Mutating a nanobody against an Rrf2 family regulator

The target is a bacterial Rrf2 family transcriptional regulator: MSTVLKLSEAASIAFHAMLFVAENTDGPVSAKTIASALDVSEAHLAKVLQRLAGVGLLRSTRGPKGGFTLGKPAKKITLLDVYEAIEGALSSARCLFGTPICDRKQCIFGEILPEVSKRLREHMATKTLFQLAQ

The starting nanobody, numbered sequentially along its chain: QVQLVESGGGLVQPGRSLRLSCAASGYDISTGTMAWYRQAPGKQRELVASISARGRIYYADSVKGRFTISRDNGKNTVYLQMNSLKPEDTAVYYCNVILTGYWGQGTQVTVSS

A model of the two together, with the target as the first chain:
Amino acid sequence: MSTVLKLSEAASIAFHAMLFVAENTDGPVSAKTIASALDVSEAHLAKVLQRLAGVGLLRSTRGPKGGFTLGKPAKKITLLDVYEAIEGALSSARCLFGTPICDRKQCIFGEILPEVSKRLREHMATKTLFQLAQ
Amino acid sequence: QVQLVESGGGLVQPGRSLRLSCAASGYDISTGTMAWYRQAPGKQRELVASISARGRIYYADSVKGRFTISRDNGKNTVYLQMNSLKPEDTAVYYCNVILTGYWGQGTQVTVSS
Repeated sequence: MSTVLKLSEAASIAFHAMLFVAENTDGPVSAKTIASALDVSEAHLAKVLQRLAGVGLLRSTRGPKGGFTLGKPAKKITLLDVYEAIEGALSSARCLFGTPICDRKQCIFGEILPEVSKRLREHMATKTLFQLAQ
Repeated sequence: QVQLVESGGGLVQPGRSLRLSCAASGYDISTGTMAWYRQAPGKQRELVASISARGRIYYADSVKGRFTISRDNGKNTVYLQMNSLKPEDTAVYYCNVILTGYWGQGTQVTVSS
């Protein structure tokens, strides 16, 4: 399946890891548990979890019963927070080809990319983990 | 459209075994991570075991070595074999597809003398 919109593997892991932690509130959730649930490499997951903890979206607890919990209430964590922790600031896309190679006054795709980007940003900025968990 | 139906719960004495089944319809279990959760009275729901599409398995420390999760993709059914049951295993057990919101209605397991 191909898609016009592309998110990195790291961003995908981040969204799903955050949601999984939000849905499993009976104590800290280990990286091994998350990796098993998401069916992803522990190595790739570990890098993503450290970035999420580094920006305060997750809290890491050490020890045999340690793992990850949400770093702040699920009601305060938006999808945009998670996206930006991994990808950096979400910006409007102006060209599907990434680097413009034509000098046309108007894109052959019209205004569809700015319109889609605006809708995506608005959705991500307003949807919280609390609304998505369950 | 998606239904998960648990069965196999009941009342048993400590040390005995039970086998739970979760028959899925409207969802192909071979494509996702299937899980068993349990919730004891007055407690939060906890993840007990999971099995991913590729066969990767997780067990909570409290059940490791006693419980075995498995699945039969041909029957679209997930199982939880529960051996050496203890009173603290008393709970309602739920079948779930991870991160989809699909849940069964639960089956009661009671371990009591």

Every structure and outcome here is a prediction, and none comes from a binding experiment.

The first mutant combines R56K in CDR2 with I98L in CDR3. The binder's Arg56 rests against the target's Ala35 and Ser36 and hydrogen bonds to the backbone of Val40, while its Ile98 touches the target's Phe20. The mutant scores far below the starting design, which stays the running best. It has no reliably predicted binding position. Lysine keeps the charge but lacks arginine's broad hydrogen-bonding tip, and leucine branches differently from isoleucine, so either could be responsible.

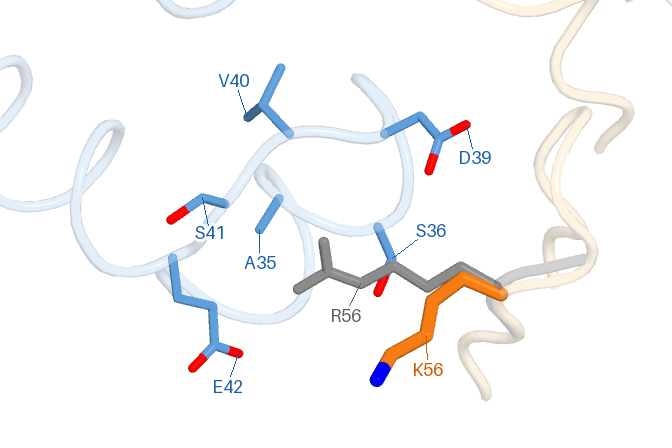
R56K overlaid on the earlier pose near the target's Ala35, Ser36 and Val40, with the old side chain gray, the new one orange and target residues blue. Here and below, any dashes link polar atoms that lie close in one sampled model; only those that persist from model to model count as bonds in the text.

Y58K replaces a CDR2 tyrosine that leans on the target's Thr33. This scores far below the running best, and how the mutant would dock is uncertain. One possible reason is that the lysine brings a positive charge close to the target's Lys32.

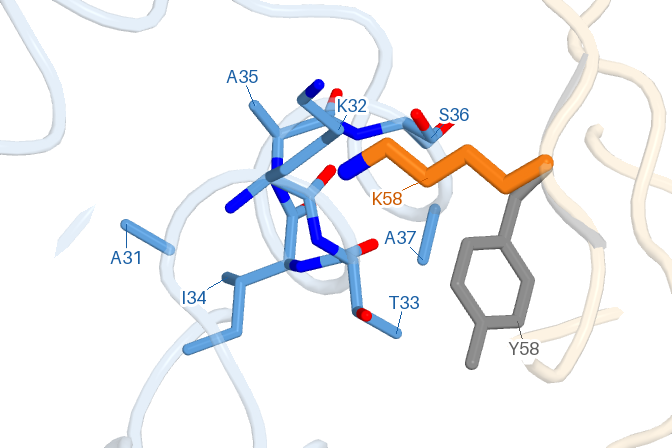
Y58K overlaid on the earlier pose, with the target's Lys32, Thr33 and Ser36.

R54L and R56T together replace both CDR2 arginines. Arg54 holds the target's Asp39 through a salt bridge and hydrogen bonds, and Arg56 reaches Ala35, Ser36 and Val40. The pair scores far below the running best. No dependable pose emerges. Removing positive charge and hydrogen bond donors beside an acidic loop is a likely cause, though the mutations cannot be judged separately.

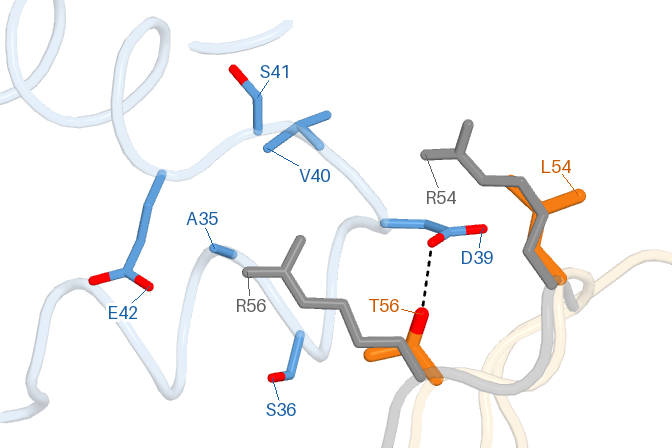
R54L and R56T with the target's Ala35, Ser36, Asp39 and Val40.

I98V shortens the CDR3 side chain that meets the target's Phe20. It scores below the running best. Valine still reaches Phe20, but with one carbon fewer it probably covers the ring less well.

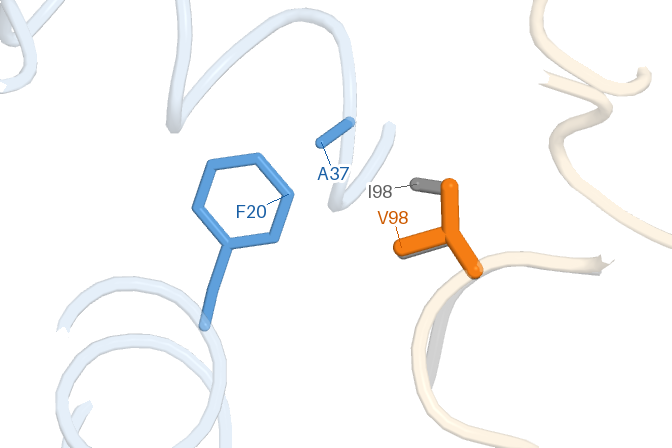
I98V with the target's Phe20 and Ala37.

I57V makes the same trim in CDR2, where Ile57 only grazes the target's Ser36. The result is a score below the running best. Valine grazes Ser36 too, but the binder's Arg54 loses part of its hold on Asp39, while its Gln44 and Tyr58 gain contacts with Asp26 and Ser36. The effect may be indirect, through the shape of the loop.

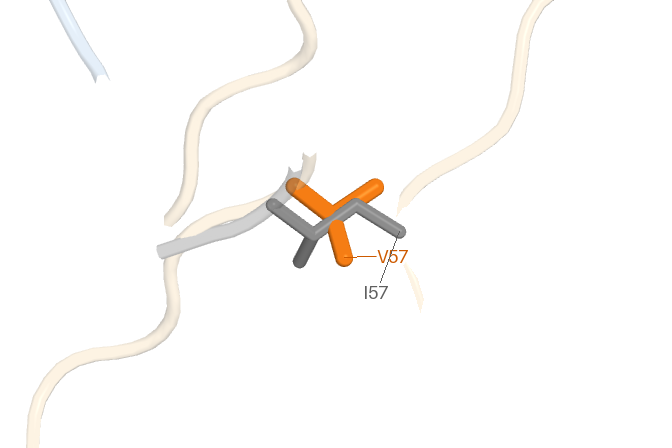
I57V, with no target residue close enough to be drawn.

The next mutant pairs T33S in CDR1 with Y58E. The binder's Thr33 touches the target's Ala37 and hydrogen bonds to its backbone, and Tyr58 lies against the target's own Thr33. This mutant scores above the running best and takes its place, carrying both mutations forward. Ser33 keeps the hydrogen bond but not the packing, and the binder's Ile98 now reaches Ala37. Glu58 lies against the target's Lys32 and Ser36, forming a salt bridge with the lysine. That pairing could help, but neither mutation can be credited alone.

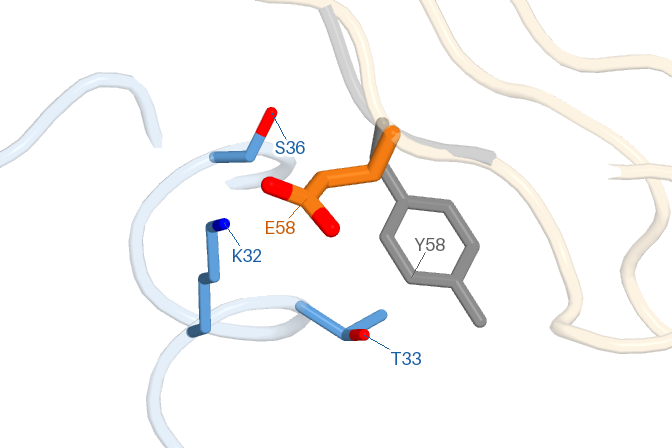
Y58E with the target's Lys32, Thr33 and Ser36.

S52R changes a small CDR2 residue that touches and hydrogen bonds to the target's Asp39. It scores far below the running best, and the modelled complex is unreliable. An arginine might seem a natural partner for aspartate, but it probably lacks room here, and the binder's Arg54 already offers that charge.

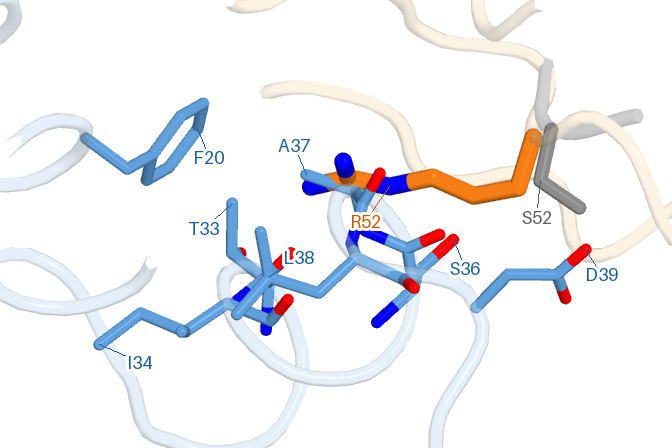
S52R overlaid on the earlier pose, with the target's Ala37, Leu38 and Asp39.

L99I alters the CDR3 leucine that nestles against His16, Leu19 and Phe20 on a target helix. Its score falls far below the running best, with no trustworthy placement on the target. Isoleucine is just as large and hydrophobic but branches nearer the backbone, which suggests that this patch is sensitive to shape.

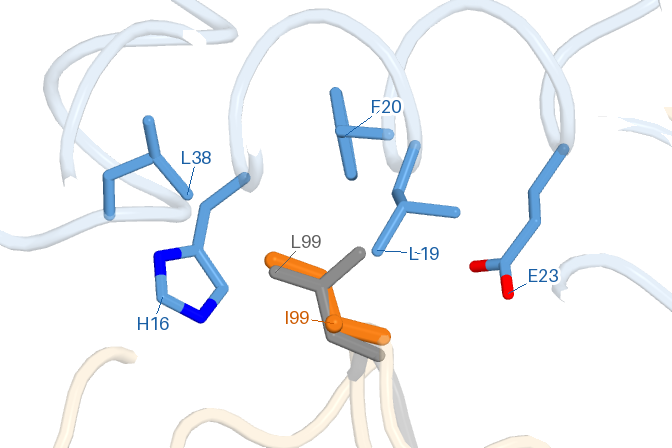
L99I with the target's His16, Leu19 and Phe20.

S33N returns to the CDR1 serine that hydrogen bonds to the backbone of the target's Ala37. The mutant scores above the running best and replaces it. Asn33 keeps that bond and also presses against Ala37, so its extra bulk may fill space that serine leaves open. Elsewhere, the binder's Glu58 gains contact with the target's Thr33, and the backbone of Arg54 loses its bond to Asp39.

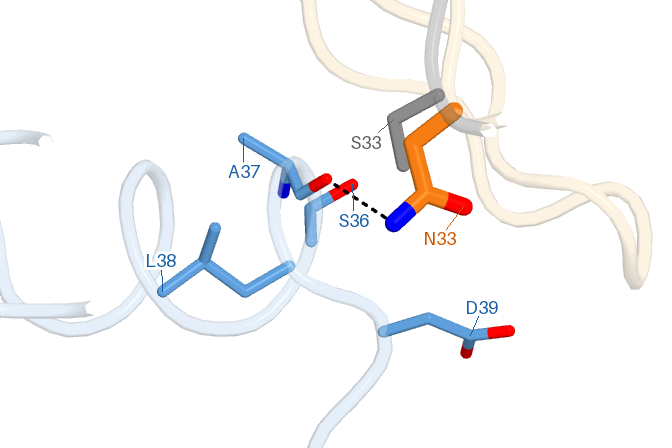
S33N with the target's Ser36, Ala37, Leu38 and Asp39.

R56Y and E58Y place two rings in CDR2. At this stage Arg56 bonds to the backbones of the target's Ala35 and Val40 and forms a salt bridge with Asp39, while Glu58 touches Lys32, Thr33 and Ser36. Together they score far below the running best. Tyr56 merely rests on Asp39, and Tyr58 touches only Thr33. The lost polar bonds of Arg56 plausibly matter, although the narrower contact at position 58 may share the blame.

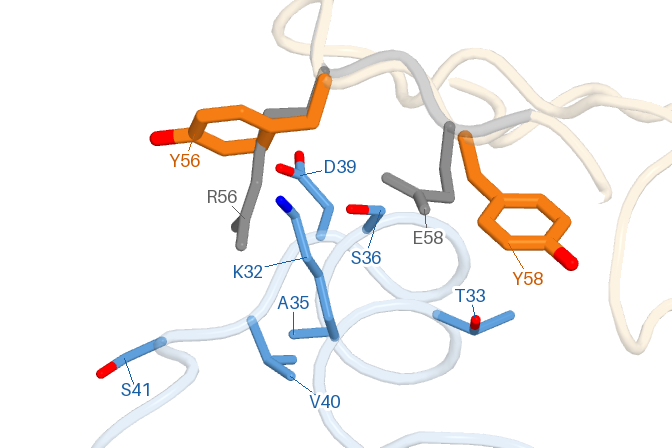
R56Y and E58Y with the target's Lys32, Thr33, Ala35, Ser36, Asp39 and Val40.

E58Q removes the charge from the glutamate lying against the target's Lys32, Thr33 and Ser36. It scores about level with the running best, which keeps Glu58. Glutamine touches the same residues, so a polar side chain of this length may matter more than a negative charge.

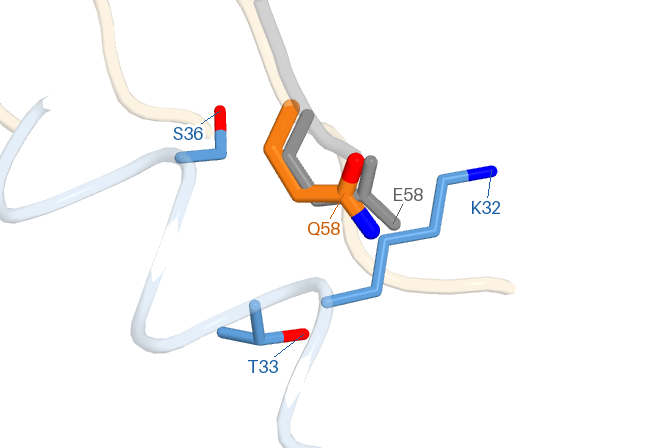
E58Q with the target's Lys32, Thr33 and Ser36.

I57Y puts a ring in place of the isoleucine that skims the target's Ser36. The score is essentially unchanged, and Ile57 stays. Tyr57 hydrogen bonds to Ser36 through its backbone, which needs no particular side chain. This position seems to tolerate added bulk without profiting from it.

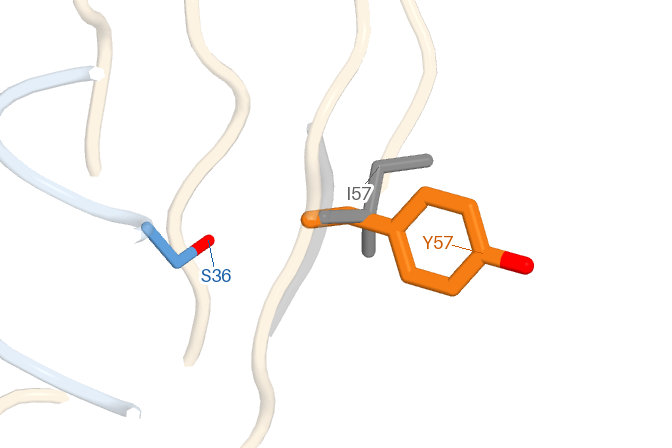
I57Y with the target's Ser36.

L99S substitutes a small polar residue for the leucine, which now touches the target's His16, Leu19, Phe20 and Leu38. This mutant scores far below the running best. Ser99 touches His16 and bonds to its backbone, and the binder's backbone at positions 99 to 101 bonds to the target's Glu23. These gains apparently cannot make up for the lost hydrophobic contact.

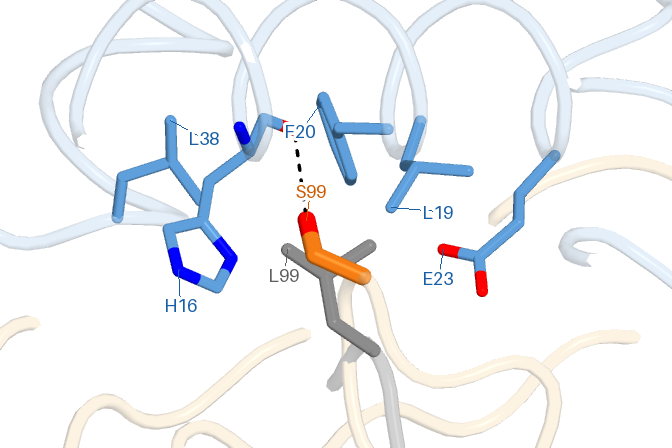
L99S with the target's His16, Leu19, Phe20, Glu23 and Leu38.

S50L enlarges a CDR2 serine that only brushes the target's Ser36 and Ala37. Scoring above the running best, it becomes the new one. Leu50 sits snugly against both residues, probably filling a gap along the helix. The binder's Arg54 regains its backbone bond to Asp39, and its Glu58 now hydrogen bonds to Ser36, though Leu99 loses touch with Leu38.

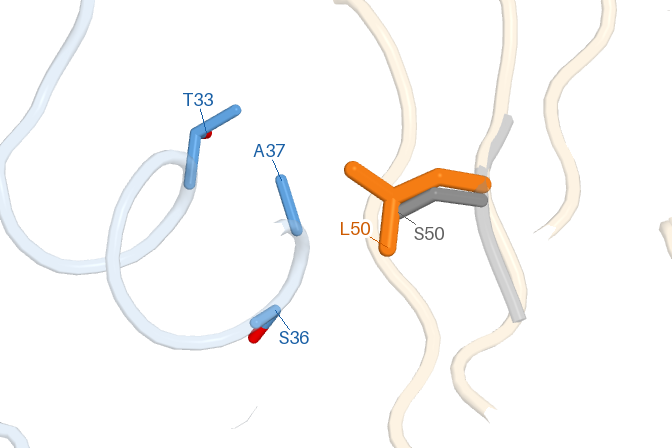
S50L with the target's Thr33, Ser36 and Ala37.

L99S is now tried with Leu50 present, where Leu99 touches the target's His16, Leu19 and Phe20. It scores below the running best. Ser99 touches His16 and makes hydrogen bonds involving the backbone with His16, Phe20 and Glu23, but no longer packs against Leu19 or Phe20. Again, polar bonds seem a poor exchange for hydrophobic fit.

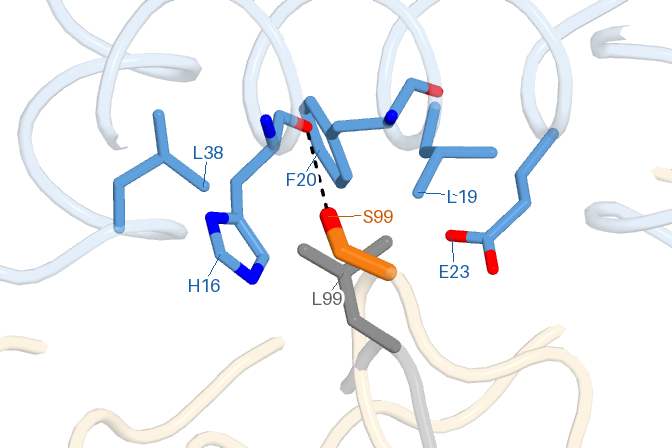
L99S with the target's His16, Leu19, Phe20 and Glu23.

The best design overall carries T33N, S50L and Y58E. It scores far above the start and has a confidently predicted interface: QVQLVESGGGLVQPGRSLRLSCAASGYDISTGNMAWYRQAPGKQRELVALISARGRIEYADSVKGRFTISRDNGKNTVYLQMNSLKPEDTAVYYCNVILTGYWGQGTQVTVSS

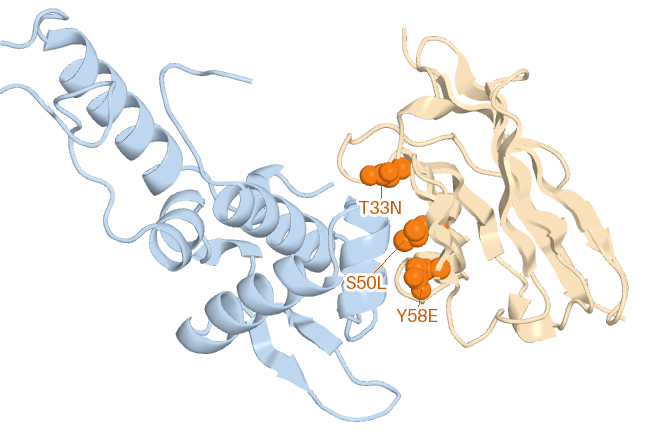
The final complex, with the target pale blue, the binder pale orange and side chains that differ from the start as orange spheres.

Against this target, the predictions favor hydrophobic side chains of the right shape on the patch formed by His16, Leu19 and Phe20: leucine at binder position 99 and isoleucine at 98. Along the target helix from Lys32 to Ala37, they favor leucine at 50, asparagine at 33 to bond to the Ala37 backbone, and glutamate or glutamine at 58. Around the target's Asp39, they favor keeping a small hydrogen-bonding serine at 52 and the arginines at 54 and 56, although those arginines are only ever changed alongside another mutation. The binder's framework residues Tyr37, Gln44, Arg45 and Glu46 meet the target's Glu23, Asn24 and Asp26 but remain untested.

The predictions argue against arginine at 52, lysine at 58, valine at 57 or 98, and isoleucine or serine at 99. In these models, filling space beside the helix is rewarded, while trading hydrophobic contact for extra hydrogen bonds is not.